# Exploring substitutions in a nanobody against a DUF6894 protein

The target was a DUF6894 domain-containing protein from an unclassified Sphingomonas.

Target sequence: MLFLLILSPVQDVGGSIPHTDEMERYFLYLNEPGSRIADDEGFLAVDLNDAIRVATAGAREIMAAEILSGKLCFATSIQILNGRGATMHTAWFKDLVLVTDR

Starting nanobody, numbered sequentially: QVQLQESGGGLVAAGGSLRLSCAASGNVYTIKMSGWYRQAPGKERELVASILVAPFIHYADSVKGRFTISRDNAKNTVYLAMASLKPEDTAVYYCAAATKASDGDSKLREEDVDYWGQGTQVTVSS

Computed backbone of the complex, before any changes:
Amino acid sequence: MLFLLILSPVQDVGGSIPHTDEMERYFLYLNEPGSRIADDEGFLAVDLNDAIRVATAGAREIMAAEILSGKLCFATSIQILNGRGATMHTAWFKDLVLVTDR
Amino acid sequence: QVQLQESGGGLVAAGGSLRLSCAASGNVYTIKMSGWYRQAPGKERELVASILVAPFIHYADSVKGRFTISRDNAKNTVYLAMASLKPEDTAVYYCAAATKASDGDSKLREEDVDYWGQGTQVTVSS
Repeated sequence: MLFLLILSPVQDVGGSIPHTDEMERYFLYLNEPGSRIADDEGFLAVDLNDAIRVATAGAREIMAAEILSGKLCFATSIQILNGRGATMHTAWFKDLVLVTDR
Repeated sequence: QVQLQESGGGLVAAGGSLRLSCAASGNVYTIKMSGWYRQAPGKERELVASILVAPFIHYADSVKGRFTISRDNAKNTVYLAMASLKPEDTAVYYCAAATKASDGDSKLREEDVDYWGQGTQVTVSS
């Protein structure tokens, strides 16, 4: 487990900086109509916002590939879980693109 | 249909590195998962790594931390970067692709593979 470096100057009467630059492991589930695909390995990210950036990039890559085959499914989502199995965020594909008719 | 062509195999000393490439042609947009299998003489073919899209990736325990799978969508090419190679990595490496992900995980199961490459030999000398 990698930990983020934490600075806590007010509580450290000795002046020491709290350990450390840390990362957490996150897991993704790709939820499609009729299927659910797990990220077996998980990945390390510094925080939830970093994990959301990773999931968003994956979602947009999937949507780009779908468009090249003439499809786009907005029912798809990527769930982001922590190492304890708790859902931290759900990235809905429909929320990650702007569709215009102009 | 899809055709897969591997390249980048060869002879390398232990501790060395190689990068395998798998170029896909044909109806490439039907591919949902890609991966690498390997088969050593007298052994069963085994999954090395598979990718749906980063970070939906799987590695065999024996290669984790040493091998990296990646995909370049502009070139329709999947790569296997192999580092810290061992004599035990000696095998024919096969590119594999499927038009459907299997249930529940990022593993590309052999029974689900729709397309195979011809294989490329990797030999790691001790």

All structures and outcomes here were computed with a structural model and remain untested predictions.

## 1. Leu52→Val

With Leu52→Val introduced in CDR2, the binder's predicted affinity fell. Leu52 had rested against target Ile37, and the shorter valine may have reached that hydrophobic side chain less well. The mutant could not be placed reliably, however, so its contacts were unknown. The starting design remained the parent.

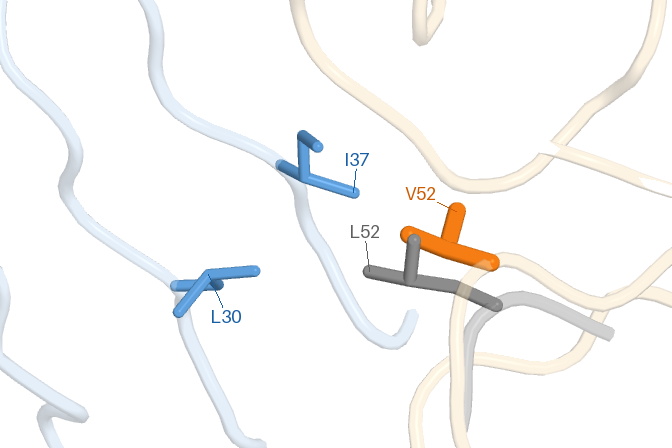
Leu52→Val, with the old side chain in gray, the new one in orange, and target Leu30 and Ile37 in blue. Dashes in these pictures mark polar contacts in a single prediction; the text goes by what most predictions agree on, which may be fewer bonds.

## 2. Asp105→Thr and Lys107→Glu

The CDR3 pair Asp105→Thr and Lys107→Glu gave a better predicted binder, which became the parent. Asp105 had only grazed target Asp40, whereas threonine hydrogen-bonded to it. Lys107 had no stable contact, and glutamate merely brushed that same aspartate. Replacing an acid with a hydrogen-bond donor beside a target carboxylate plausibly helped, though neither substitution was tested alone.

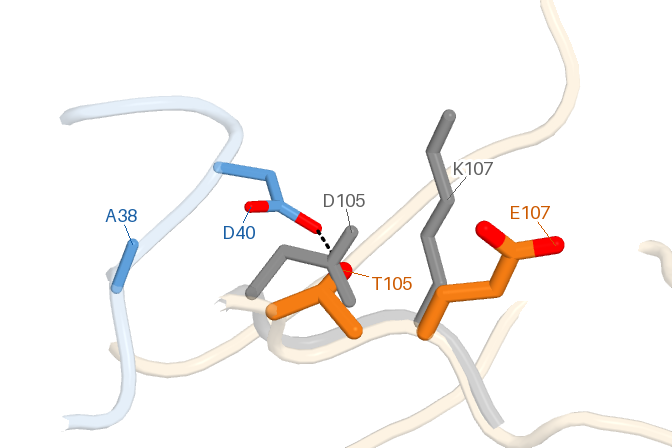
Asp105→Thr and Lys107→Glu with target Ala38 and Asp40.

## 3. Tyr29→Ile and Asp103→Asn

Tyr29→Ile in CDR1 and Asp103→Asn in CDR3 left the modelled hold far looser than the parent's. Binder Tyr29 had lain against target Leu68, which the smaller isoleucine scarcely reached. Asp103 had touched target Ser35 and hydrogen-bonded to the backbone of target Arg36, while asparagine found no lasting partner. Either loss could have mattered.

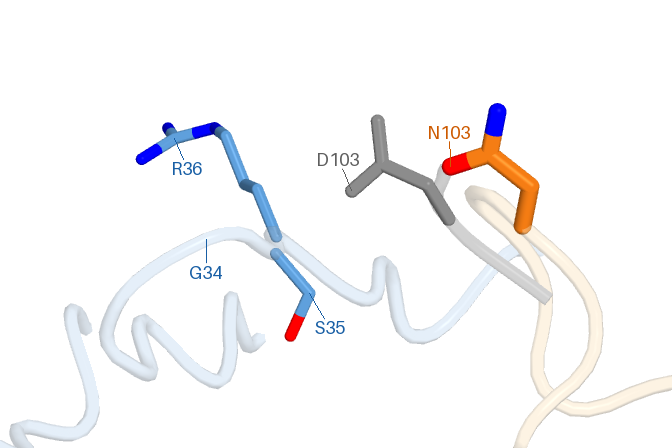
Asp103→Asn with target Gly34, Ser35 and Arg36.

## 4. Val53→Ala and Ile57→Thr

Together, Val53→Ala and Ile57→Thr in CDR2 pushed predicted binding downward. Val53 had contacted target Glu61 and Ile62, but alanine kept only Ile62. Threonine lost the faint contact of Ile57 with target Asp40 and Glu41, and binder Leu52 and Phe56 came off target Ile37. Trimming nonpolar side chains may have loosened the loop's fit.

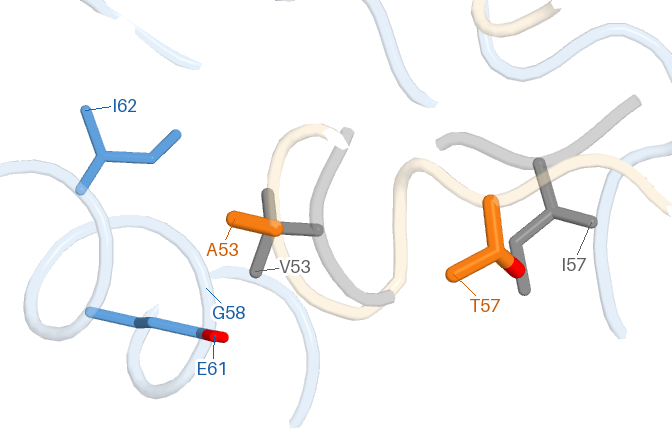
Val53→Ala and Ile57→Thr with target Gly58, Glu61 and Ile62.

## 5. Ile57→Lys

What Ile57→Lys did to computed binding was reduce it. A positive charge might seem suited to target Asp40 and Glu41, yet lysine only skimmed target Asp39 and Glu41, forming no salt bridge. Binder His58 also lost its hydrogen bond to target Asp40. Proximity to opposite charges was evidently not enough.

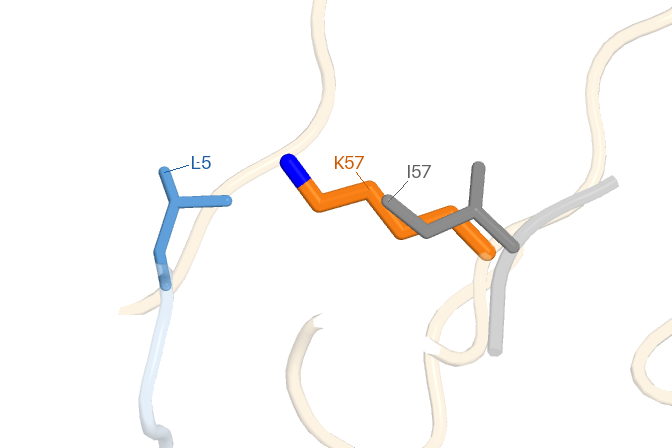
Ile57→Lys with target Leu5.

## 6. Tyr59→Phe and Gly104→Ser

When Tyr59→Phe in CDR2 and Gly104→Ser in CDR3 were modelled, the complex was destabilized. Phenylalanine lost the packing and backbone hydrogen bond that Tyr59 had made with target Glu41. Serine lost the backbone pairing of Gly104 with target Arg36. Both bonds had used the binder's main chain, suggesting that the new side chains altered how the loops sat.

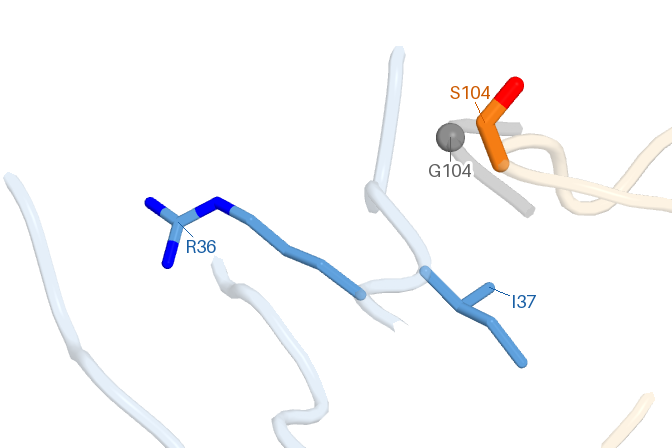
Gly104→Ser with target Arg36 and Ile37.

## 7. Gly104→Arg

With Gly104→Arg introduced alone, predicted affinity dropped. The backbone bond to target Arg36 survived, but binder Leu52 separated from target Leu30 and Ile62, and binder Phe56 from target Ile37. Placing one arginine beside another may have caused repulsion that disturbed the wider fit.

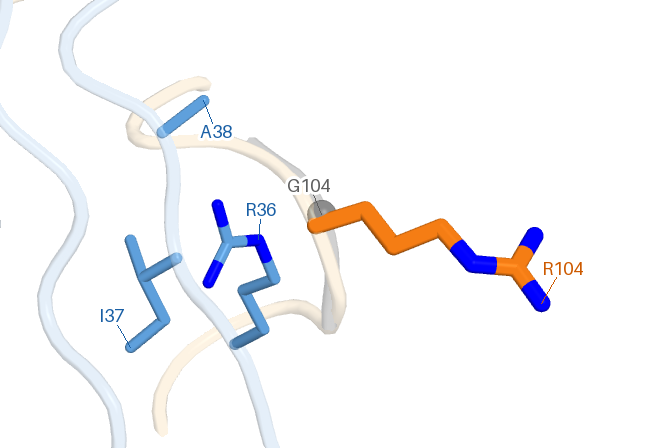
Gly104→Arg with target Arg36, Ile37 and Ala38.

## 8. Phe56→Tyr and Asp103→Glu

The mutant carrying Phe56→Tyr and Asp103→Glu was predicted to be a far worse binder. In CDR2, Phe56 had nestled among target Leu28, Tyr29, Leu30, Ile37, Ala38, Asp39 and Ile78, a largely nonpolar pocket where burying a hydroxyl could be costly. Lengthening Asp103 could also have broken its bond to the target Arg36 backbone. No dependable pose emerged to distinguish these explanations.

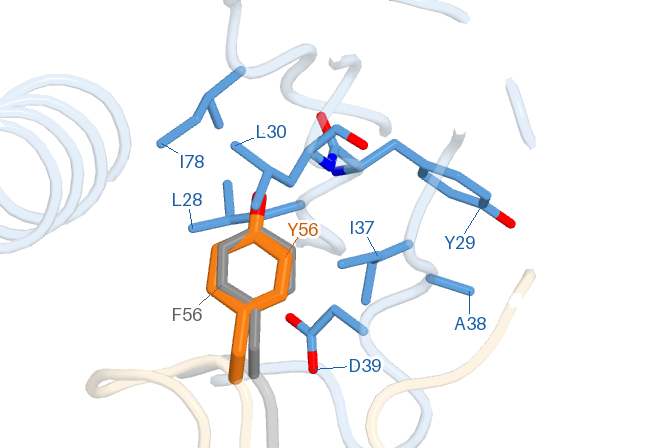
Phe56→Tyr with target Leu28, Tyr29, Leu30, Ile37 and Ile78.

## 9. Pro55→Ile and Thr105→Val

Pro55→Ile in CDR2 and Thr105→Val in CDR3 loosened the predicted grip on the target. Proline had contacted target Leu28, Phe43 and Val54, whereas isoleucine met Leu28 and Gly58, and the binder shifted position. Valine resembles threonine in shape but lacks its hydroxyl, so the hydrogen bond to target Asp40 disappeared. The two effects could not be separated.

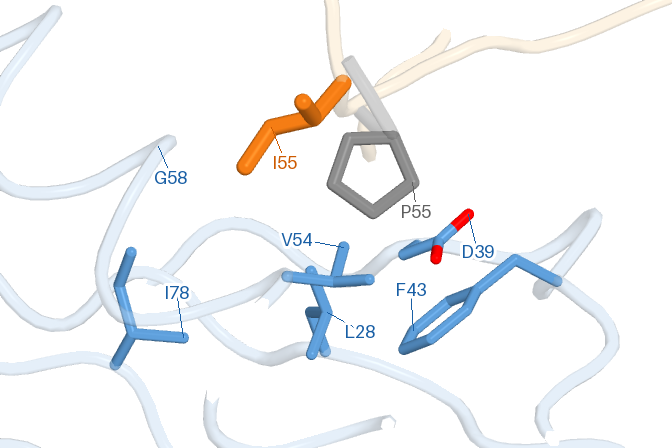
Pro55→Ile with target Leu28, Phe43, Val54 and Gly58.

## 10. Pro55→Leu

On its own, Pro55→Leu pushed predicted binding upward, and this mutant became the parent. Leucine traded proline's contacts for one with target Gly58, in a helix. Meanwhile, Ser106 in CDR3 gained hydrogen bonds to the backbone and side chain of target Asp40. The benefit may therefore have come from the interface resettling more than from local packing.

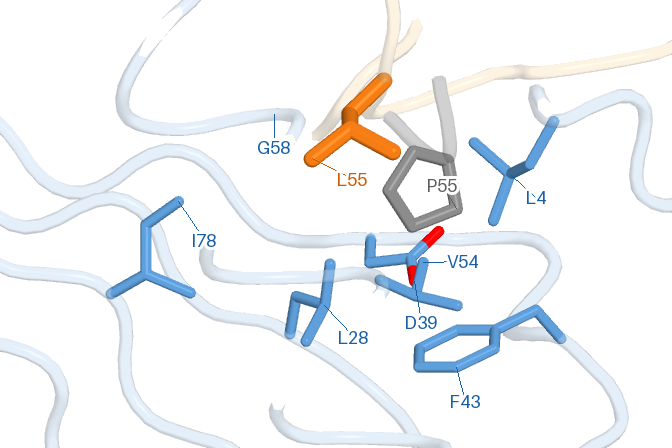
Pro55→Leu with target Leu28, Phe43, Val54 and Gly58.

## 11. Ser102→Asn and Gly104→Glu

The effect of Ser102→Asn and Gly104→Glu in CDR3 was to improve computed binding, and both were carried forward. Asparagine, like serine, only brushed target Arg36 and Ile37. Glu104 kept the backbone bond with target Arg36 and added a salt bridge to it. Binder Leu55 settled onto target Leu28 and Val54, and binder Ile57 paired its backbone with target Glu41. Charge complementarity would fit the earlier result with arginine at 104, although Asn102 may have contributed.

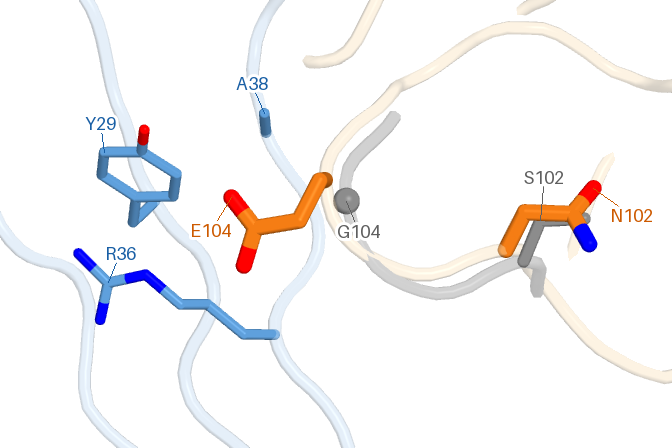
Ser102→Asn and Gly104→Glu with target Tyr29, Arg36 and Ala38.

## 12. Thr105→His

When Thr105→His was modelled, the complex was greatly destabilized. Histidine still hydrogen-bonded to target Asp40 and even packed against it. However, binder Asp103 and Glu104 lost their bonds to the target Arg36 backbone, with Glu104 pairing instead with target Ala38. The bulkier ring probably kept its own partner at the cost of displacing its neighbours.

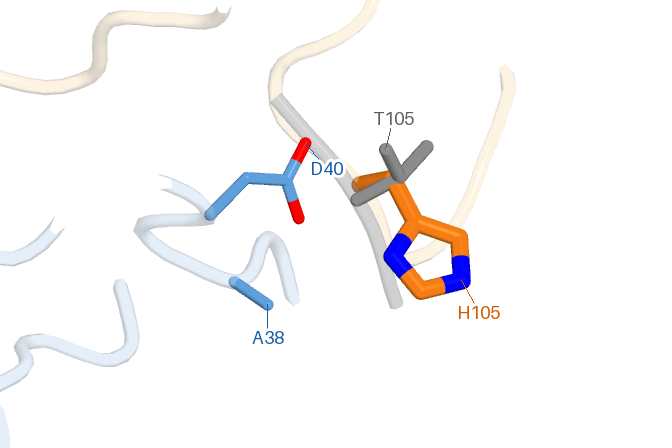
Thr105→His with target Ala38 and Asp40.

## 13. Lys32→Tyr and Ile57→Phe

With Lys32→Tyr in CDR1 and Ile57→Phe in CDR2, predicted affinity fell sharply. Binder Lys32 had formed a salt bridge with target Glu32, which neutral tyrosine could not replace. Ile57 had leaned on target Glu41 and paired with its backbone, an arrangement a large ring might crowd. The mutant's placement was too uncertain to check either idea.

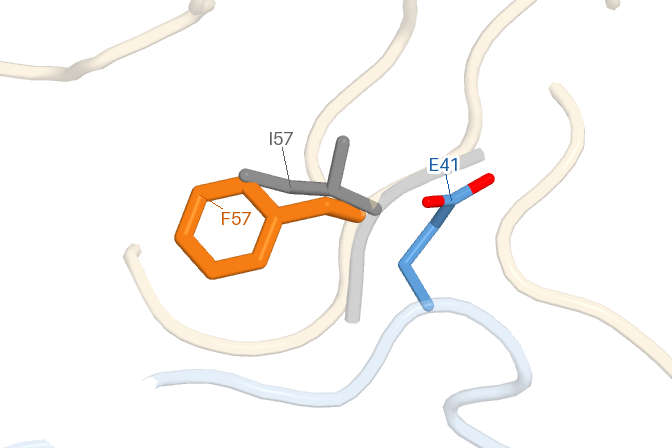
Ile57→Phe with target Glu41.

## 14. Ile57→Thr and Glu104→Gly

Combining Ile57→Thr with the reversion Glu104→Gly gave a much poorer predicted binder. Threonine lost the packing and backbone bond that Ile57 had made with target Glu41. Glycine lost both the salt bridge and the backbone bond to target Arg36. Earlier parents had made that backbone bond with glycine, so its loss probably reflected a wider change in fit.

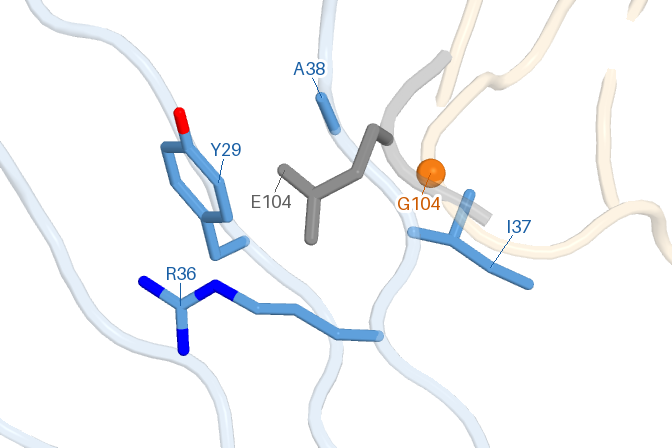
Glu104→Gly with target Arg36, Ile37 and Ala38.

## 15. Ala54→Gln and Ser106→Lys

Ala54→Gln in CDR2 and Ser106→Lys in CDR3 left the expected hold far weaker than the parent's. Binder Ala54 had hardly touched target Glu61, but Ser106 had been closely hydrogen-bonded to target Ala38 and Asp40. A long lysine seemed unlikely to reproduce the geometry of that small hydroxyl. Without a trustworthy pose, though, the cause stayed unresolved.

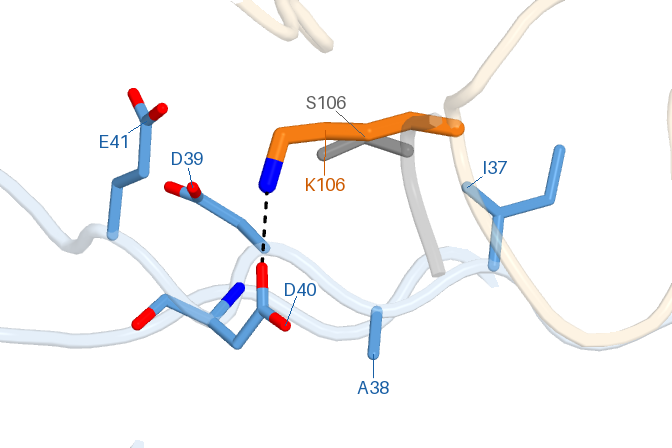
Ser106→Lys with target Ala38, Asp39 and Asp40.

## 16. Asp103→Thr and Glu104→Leu

Asp103→Thr and Glu104→Leu drove predicted binding steeply downward. Threonine lost aspartate's contacts with target Ser35 and the Arg36 backbone. Leucine lay against target Arg36 without a salt bridge, and its backbone paired with target Ala38 instead. Nonpolar contact apparently could not make up for removing both acids.

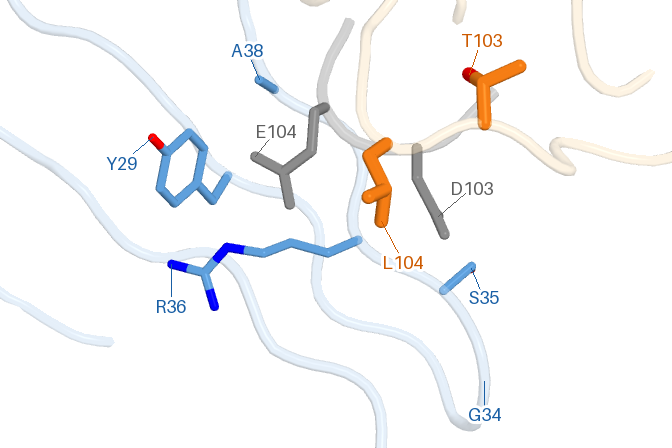
Asp103→Thr and Glu104→Leu with target Ser35, Arg36 and Ala38.

## The resulting design

Mutant 11 was the best overall and was predicted to bind far better than the start, with a confidently modelled interface. It carried Pro55→Leu, Ser102→Asn, Gly104→Glu, Asp105→Thr and Lys107→Glu.

Final sequence: QVQLQESGGGLVAAGGSLRLSCAASGNVYTIKMSGWYRQAPGKERELVASILVALFIHYADSVKGRFTISRDNAKNTVYLAMASLKPEDTAVYYCAAATKANDETSELREEDVDYWGQGTQVTVSS

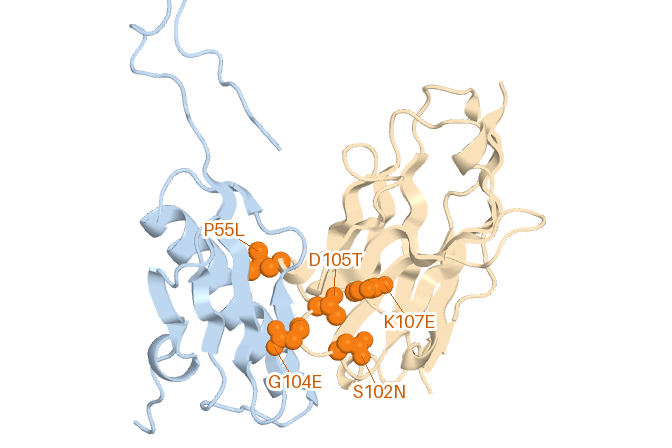
The final complex, with the target in pale blue, the binder in pale orange and the substituted side chains as orange spheres.

The predictions favored a hydrophobic CDR2, with Leu52, Val53, Leu55 and Phe56 covering target Leu28, Leu30, Val54, Ile62 and Ile78. Beside this patch, binder Ile57, Tyr59 and Lys64 held target Glu41, and binder His58 bonded to target Asp40. In CDR1, Tyr29 rested on target Leu68 and Ser69, while Lys32 paired with target Glu32.

In CDR3, they favored acids at 103 and 104, facing target Arg36, and small hydroxyl-bearing residues at 105 and 106, bonding to target Asp40.

They disfavored shortening binder Leu52, placing a positive charge at 57 or 104, and putting a bulky histidine at 105. Paired substitutions argued, less directly, against adding a hydroxyl to binder Phe56, enlarging Ser106, or otherwise disturbing the backbone bonds along target Arg36 to Glu41.